Lessons from a nanobody designed against a Treponema NIPSNAP domain protein

The target was a NIPSNAP domain-containing protein from an unclassified Treponema, and the sequence used may represent just one domain of it.

Target sequence: MVYLIRNVRVTGDWEKMESAAGDFVKHWAKQPQARSVEAWGNIAGPQDAYRFVAKFDSLADEEKFSLGLMEDKGYWEVMTRFIEVFSLEDDELVRTMD

The binding site combined a helical stretch, running from E62 to E84, with neighbouring strand residues, among them R6, S87 and L88. The binder was a nanobody of 119 residues, numbered here sequentially rather than by an antibody scheme.

Starting nanobody: QVKLEESGGGLVQAGRSLRLSCAASEHLDDFAYLGWFRQAPGKERESVAVIEVLSDRTSYADSVKGRFTISRDNAKKTLYLQMNSLKPEDTAVYYCAAPGLNSRFGISWGQGTQVTVSS

Backbone model:
């Protein structure tokens, strides 16, 4: 399995956090190549840290996903609202190890 | 804060070329995306060309594919847009943007640079 992980911190308006996260997850989930898209918050650890996680069968599916986002006009509007609330720390592209 | 400054716009005849530049105050590898966007009067802002920094993959709007090329020079902290075979429909204010990097750098759409293509 392949995972795209966007690590973020809440650095903007906390009142808008849930709607911004929801819009972002919804937009990623519109791409048909991801098996699942989730937002993860911490039960313990930094309470301002979140992860947006998309799961794929393969790196090829992740590539189609990412290309599709870059071509989607609506995605850039979602990103504009997203960064009013979250700062991106990094993106990670990872695989399961057997 | 991250500062982005566009330059290279102007008035040109259809069929000619322009090269836009965007100088960044930070290293380009510090962004999630590097992109050129445009807004014509009375229209929504649209993406023109985008680099995904993690993968170095590029995407272009259908209306500019084969005519426009996005590129960057990390040493100069500069993003470029080479615009060939310009059409009157390309008339817009062009913005560079680096959406999706951490809030310490912020999002910046730049001031924009006007490109006007006469027939």
């Amino acid at each position: 399995m392949v995972y795209l992980i966007r690590n973020v911190r809440v650095t903007g308006d906390w009142e808008k956090m849930e709607s911004a996260a929801g819009d972002f997850v919804k937009h990623w989930a519109k791409q048909p190549q991801a098996r699942s898209v989730e937002a993860w918050g911490n039960i313990a650890g930094p309470q301002d840290a979140y992860r947006f996680v998309a799961k794929f069968d393969s790196l090829a599916d992740e590539e189609k996903f990412s290309l599709g986002l870059m071509e989607d006009k609506g995605y850039w509007e979602v990103m504009t609202r997203f960064i009013e609330v979250f700062s991106l720390e990094d993106d990670e592209l990872v695989r399961t190890m057997d | 804060q991250v500062k982005l400054e566009e330059s290279g716009g102007g008035l040109v005849q259809a069929g000619r070329s322009l090269r836009l530049s965007c100088a960044a105050s930070e290293h380009l590898d510090d962004f999630a995306y590097l992109g050129w966007f445009r807004q014509a009067p009375g229209k929504e802002r649209e993406s023109v060309a985008v680099i995904e920094v993690l993968s170095d993959r590029t995407s272009y709007a259908d209306s500019v594919k084969g005519r426009f090329t996005i590129s960057r020079d990390n040493a100069k902290k500069t993003l470029y847009l080479q615009m060939n075979s310009l059409k009157p429909e390309d008339t817009a204010v062009y913005y560079c943007a680096a959406p999706g990097l951490n809030s310490r750098f912020g999002i910046s759409w730049g001031q924009g640079t006007q490109v006007t293509v006469s027939s």

All structures and binding effects described here were computed, and none was measured.

In the starting model, the nanobody's Y33, F37, V50, E52 and S59 gathered around the target's M70, Y75 and W76. Binder R57 formed salt bridges with target E62 and E63. In CDR3, N102 made a backbone hydrogen bond with target L88, and I107 rested against target I83. Each variant was built on the running best, initially this design, and compared with it. Replacements always refer to the binder.

1. The first variant carried S103->G in CDR3, where the serine had only grazed the target's S87. It underperformed the starting design in silico. No reliable pose emerged, and so faint a contact did not explain the loss. Glycine gives a backbone extra freedom, which may have left the loop less settled in its binding shape.

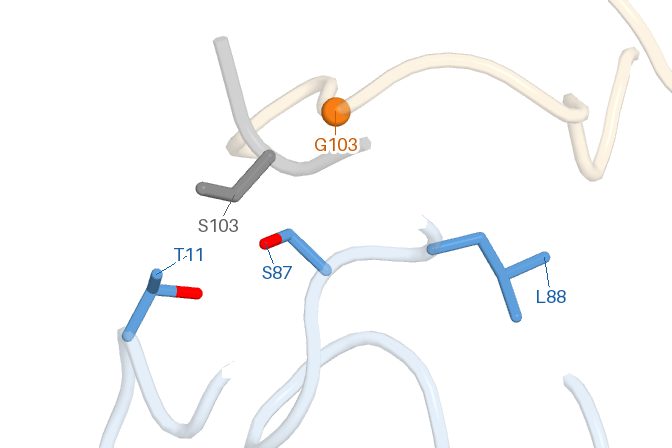
Close-up of S103->G laid onto the earlier design's pose near target T11, S87 and L88, with the old side chain in gray, the new one in orange and target residues in blue. Each close-up shows one of several predicted models, with close polar atoms joined by dashes; some don't hold up in repeat predictions, and the text doesn't count them.

2. The replacement Y33->R changed a CDR1 tyrosine that hydrogen-bonded to target R6 and Y75 and lay against M70, Y75 and W76. This variant was expected to be a weaker binder, and it could not be placed on the target with confidence. A positive charge was probably a poor match for a largely nonpolar patch bordered by the target's own R6.

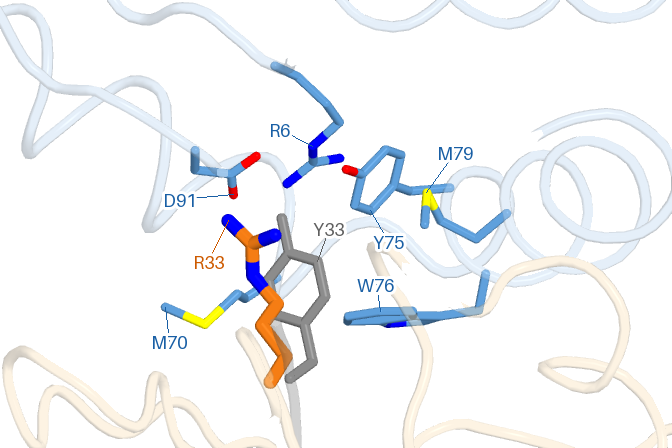
Y33->R on the earlier design's pose, with target R6, M70, Y75, W76, M79 and D91.

3. In CDR3, I107->W put the largest side chain in place of an isoleucine that packed against target I83. The variant ranked lower, with no dependable model of the complex. Tryptophan offers more nonpolar surface, but its rigid rings need room, and there may have been too little beside the target helix.

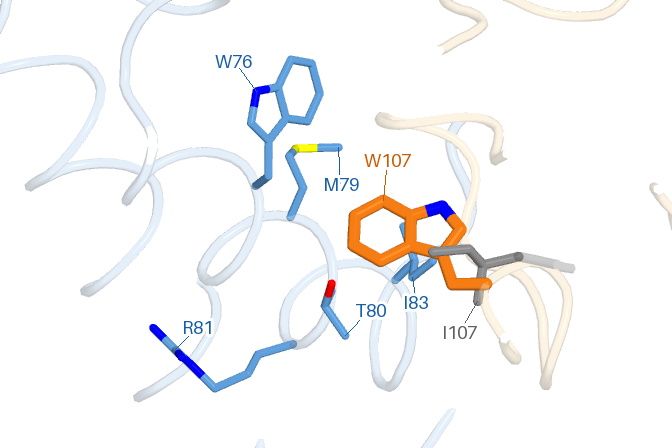
I107->W on the earlier design's pose, beside target W76, M79, T80, R81 and I83.

4. Next came G100->S, at a CDR3 glycine in marginal contact with target L88. The modelled interaction got weaker, and the binding pose became uncertain. The contacts offered no explanation, although glycine can adopt backbone angles and fit spaces that are difficult even for serine.

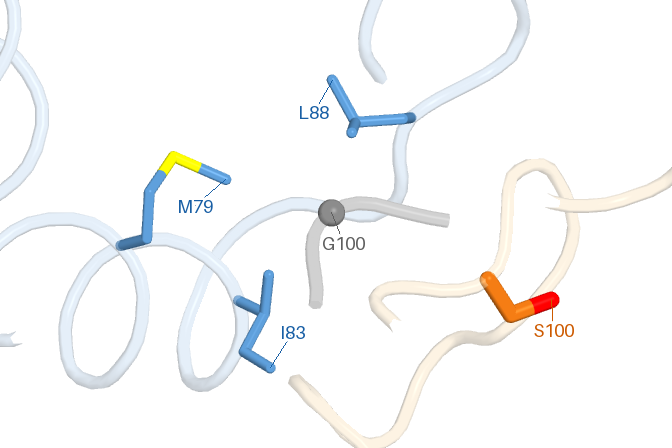
G100->S on the earlier design's pose, near target M79, I83 and L88.

5. This variant combined E52->H in CDR2 with L101->W in CDR3. E52 had hydrogen-bonded to target S66 and touched M70 while sitting near the like charge of E62, and L101 had just brushed target L88. The pair underperformed in silico and yielded no trustworthy pose. Any relief from charge repulsion may have been outweighed by a lost hydrogen bond or by tryptophan's bulk, but the two effects could not be separated.

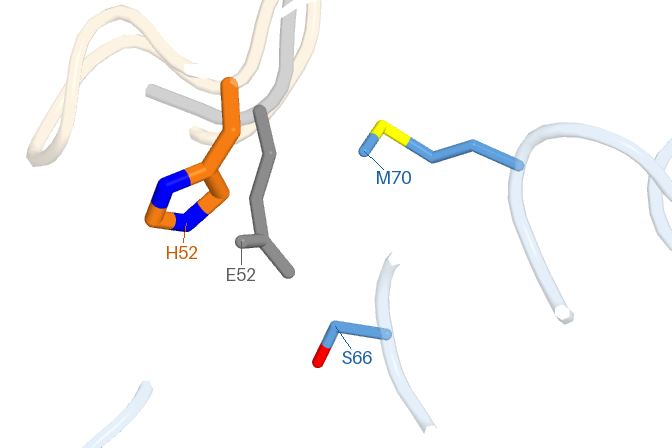
E52->H on the earlier design's pose, with target S66 and M70.

6. The replacements S59->G and P99->K were made together. S59 in CDR2 had lain against target M70, while P99 in CDR3 had scarcely reached W76 and M79. The variant ranked lower, so the starting design remained the running best. Its placement on the target was unresolved. Glycine removed a contacting side chain and lysine brought a charge toward nonpolar residues, and either could have been responsible.

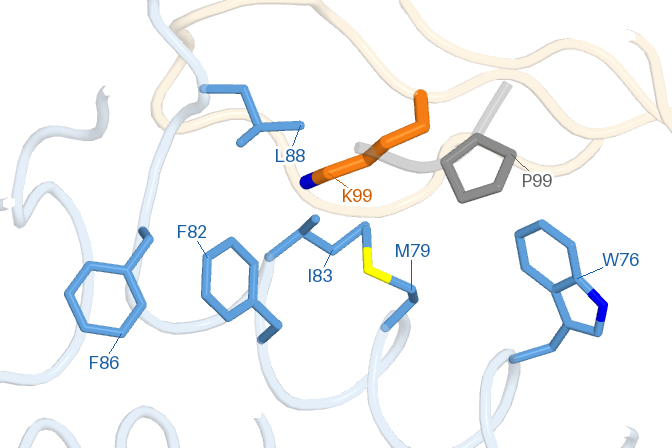
P99->K on the earlier design's pose, facing target W76, M79, F82, I83, F86 and L88.

7. The same proline, with its faint contacts to target W76 and M79, was then changed alone by P99->L. This variant outperformed the starting design in silico by a wide margin and became the running best. L99 packed against W76, M79 and I83, suggesting that leucine filled a hydrophobic space that proline had left open. The pose also shifted. Binder R57 gained a hydrogen bond to target S66 but stopped packing on E63, and binder S59 gained one to E71. Binder E52 lost its bond to S66 and exchanged one acidic neighbour, E62, for another, D91.

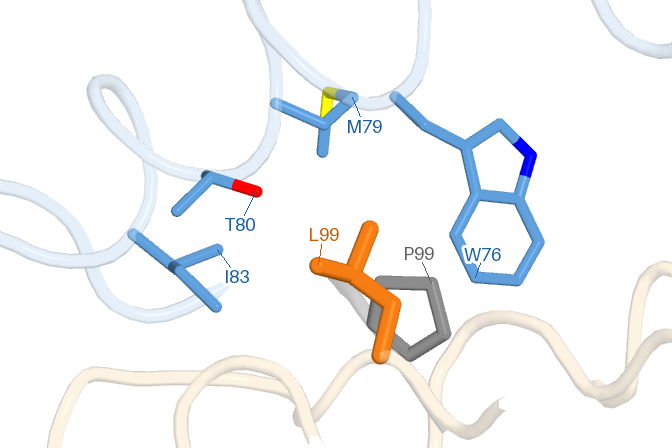
P99->L, with target W76, M79, T80 and I83.

8. With L99 in place, V50->Y in CDR2 was paired with F105->Y in CDR3. V50 had packed against target M70 and W76, whereas F105 had no consistent contact with the target. The modelled interaction got much weaker, and no convincing pose was found. Crowding at position 50 or a disturbance of CDR3 by the added hydroxyl was conceivable, but this result could not implicate either tyrosine individually.

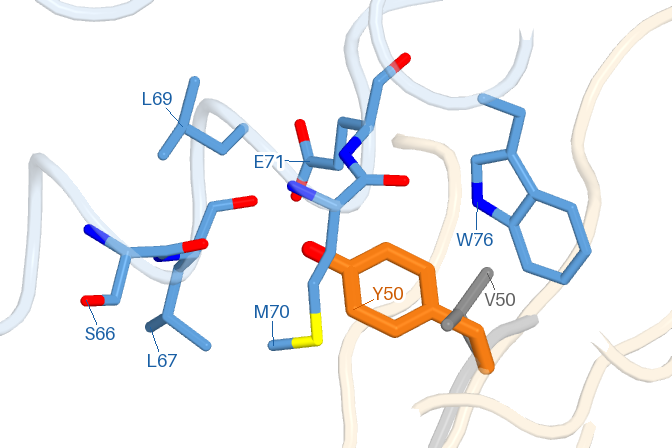
V50->Y on the earlier design's pose, near target S66, L67, L69, M70, E71 and W76.

9. Another pair was Y33->L and S59->Y. In the running best, Y33 hydrogen-bonded to target R6 and Y75 and packed against M70, Y75, W76 and M79, while S59 touched M70 and hydrogen-bonded to E71. The variant was expected to be a stronger binder, and both replacements were carried forward. L33 kept nonpolar contact with M70 and W76, and Y59 spread across S66, L67 and M70. Elsewhere, binder L54 reached target L88 and binder L99 added T80. Better packing apparently made up for the lost hydrogen bonds, though neither replacement could be credited alone.

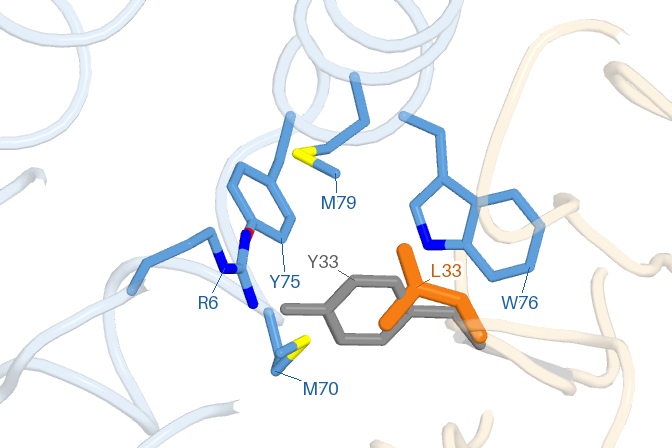
Y33->L, with target R6, M70, Y75, W76 and M79.

10. The replacement L99->S shortened a side chain that now lay against target W76, M79, T80 and I83. The variant ranked far lower. Serine kept only the contact with W76. Binder S103 picked up target E84, but E52 lost its contact with M70 and N102 its hydrogen bond to S87. A small polar residue probably left the hydrophobic space unfilled, in keeping with the earlier gain from leucine over proline.

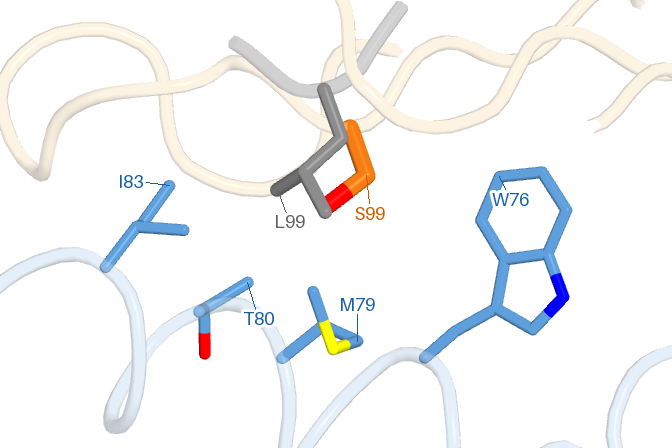
L99->S, with target W76, M79, T80 and I83.

11. By this stage binder S103 shared a backbone hydrogen bond with target I83, and S103->V was tested. It badly underperformed the running best in silico. Valine preserved that bond and added packing against E84, and binder Y59 gained E71. However, L33 lost target M70, and Y59 lost S66 and L67. The branched side chain may have nudged the whole nanobody, so that a local gain cost contacts across the interface.

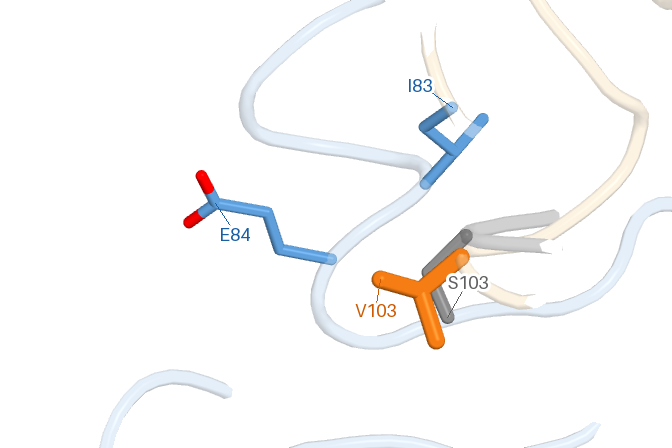
S103->V, beside target I83 and E84.

12. The replacement L33->I exchanged the leucine lying against target M70 and W76 for its isomer. The result was expected to be a much weaker binder. I33 made no lasting contact with the target, while binder V50 lost W76 and binder L99 lost T80. Isoleucine branches closer to the backbone than leucine does, so shape rather than hydrophobicity was the likely difference.

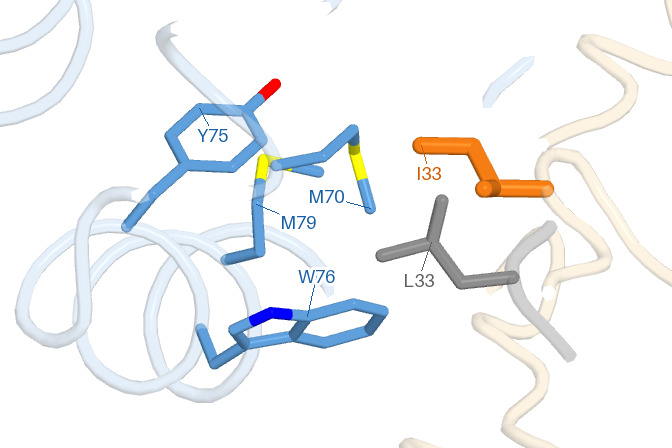
L33->I, with target M70, Y75, W76 and M79.

13. In CDR3, G106->F added an aromatic ring where glycine had only skimmed target I83. The modelled interaction weakened sharply, and the complex had no well-defined pose. Although I83 looked like a suitable nonpolar partner, the ring may have lacked space, or the loop may have depended on glycine's backbone freedom.

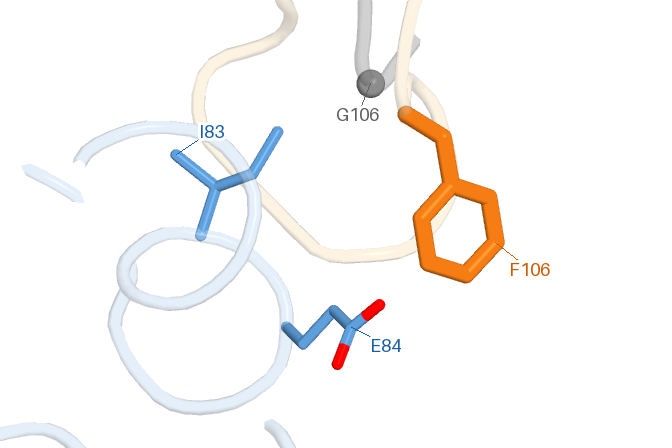
G106->F, near target I83 and E84.

14. This variant joined L34->V in CDR1 to Y59->N in CDR2. L34 had made only slight contact with target W76, while Y59 had covered S66, L67 and M70. It ranked far below the running best and gave no reliable pose. Asparagine could hardly cover as much helix as tyrosine, and valine may have altered the nanobody's internal packing, but their shares of the loss were unknown.

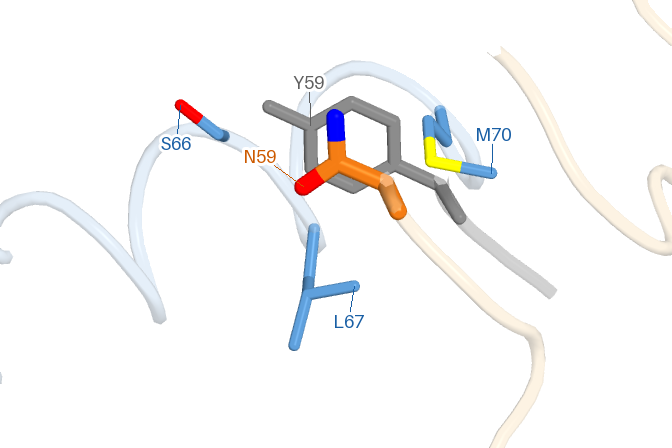
Y59->N, with target S66, L67 and M70.

15. The replacement V50->Y was now made alone, at the valine that packed against target M70 and W76. It outperformed the running best in silico and took its place. Y50 kept both contacts, added Y75 and hydrogen-bonded to the backbone of M70. Binder L33 traded M70 for M79, E52 gained a hydrogen bond to Y75, and R57 packed against S66, while Y59 gave up S66 and L67. Tyrosine probably suited this spot by supplying both a ring for packing and a hydroxyl for the target backbone. The contrast with variant 8 could have reflected the absence of F105->Y or the changed residues at 33 and 59, since the smaller L33 may have made room.

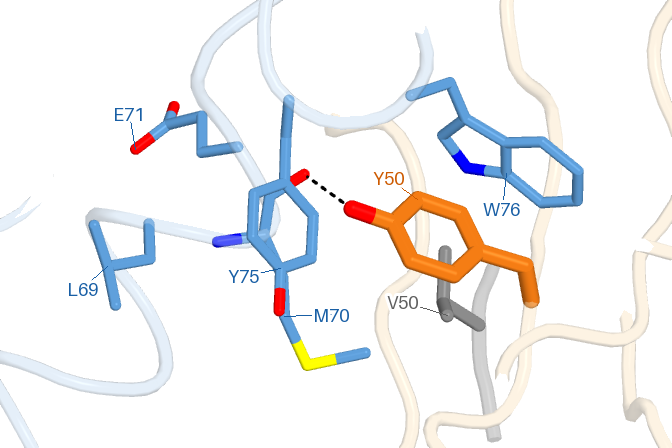
V50->Y, with target L69, M70, E71, Y75 and W76.

16. The reversal Y50->V was combined with G106->Q. Y50 had packed against target M70, Y75 and W76 and bonded to the M70 backbone, while G106 had lightly touched I83. Predicted binding became much weaker, and no pose could be assigned with confidence. Valine at 50 had supported a defined pose just before, so the reversal alone seemed insufficient to explain this. As with phenylalanine, a side chain at 106 was the likely additional problem.

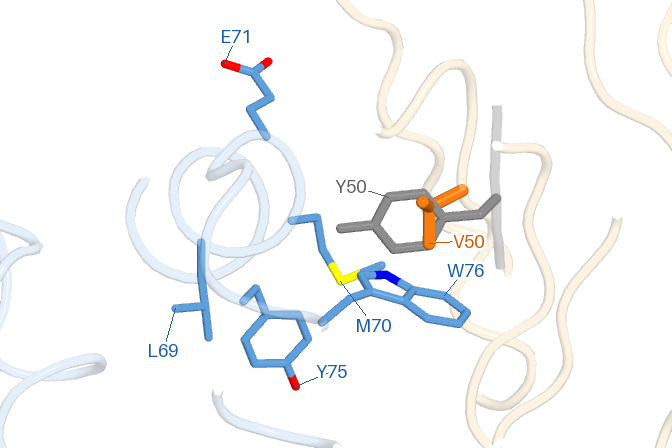
Y50->V, with target L69, M70, E71, Y75 and W76.

17. The replacements Y59->N and L99->I were tried together. Y59 had rested against target M70 and E71, and L99 against W76, M79, T80 and I83. The variant was expected to be a far weaker binder, and its pose was uncertain. Asparagine may have removed useful packing, and isoleucine may have fitted the space less well than leucine, but neither was tested alone.

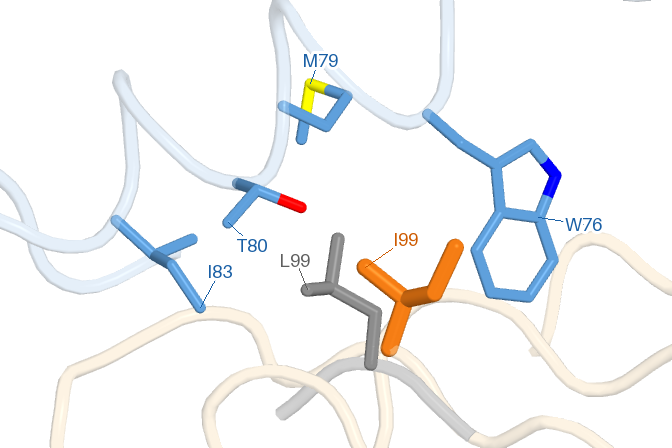
L99->I on the earlier design's pose, with target W76, M79, T80 and I83.

The best design overall was variant 15, carrying Y33->L, V50->Y, S59->Y and P99->L. It ranked far higher than the starting design, and its interface was predicted with confidence.

Final nanobody: QVKLEESGGGLVQAGRSLRLSCAASEHLDDFALLGWFRQAPGKERESVAYIEVLSDRTYYADSVKGRFTISRDNAKKTLYLQMNSLKPEDTAVYYCAALGLNSRFGISWGQGTQVTVSS

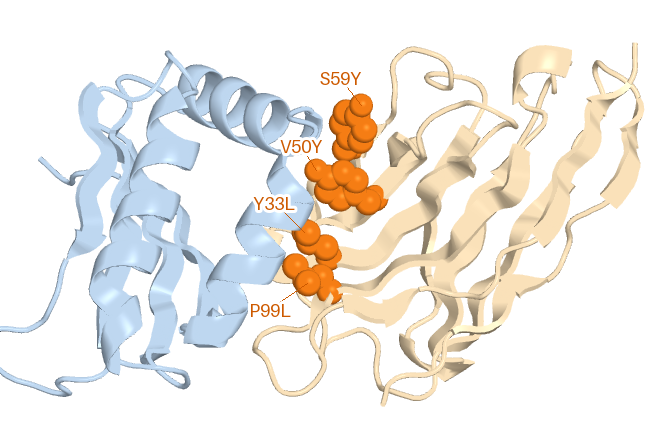
The whole final complex, with the target in pale blue, the binder in pale orange and the side chains that differ from the start as orange spheres.

The predictions favored a binder that covered the target's hydrophobic helical surface of M70, Y75, W76, M79 and I83. W76 was its centre, contacted by binder L33, F37, Y50, A97, L99 and I107. Leucine was the preferred residue at 99 and, alongside Y59, at 33. Tyrosine at 50 added packing and a hydrogen bond to the target backbone, and tyrosine at 59 covered M70 and E71.

Polar contacts framed this core in the final model. Binder E52 and R57 formed salt bridges with target R6 and E62, respectively, while L101 and S103 made backbone hydrogen bonds with L88 and I83, and N102 bonded to S87. Two like-charge pairings remained, binder E52 near target D91 and binder D62 near target E71, with no evidence that removing them would help.

The computed results argued against arginine or isoleucine at 33, a small polar residue at 99 and tryptophan at 107. They also favored keeping glycine at 100 and 106 and serine at 103. Overall, they pointed to closely fitting nonpolar and aromatic side chains against the helices, with the small residues of CDR3 left as they were.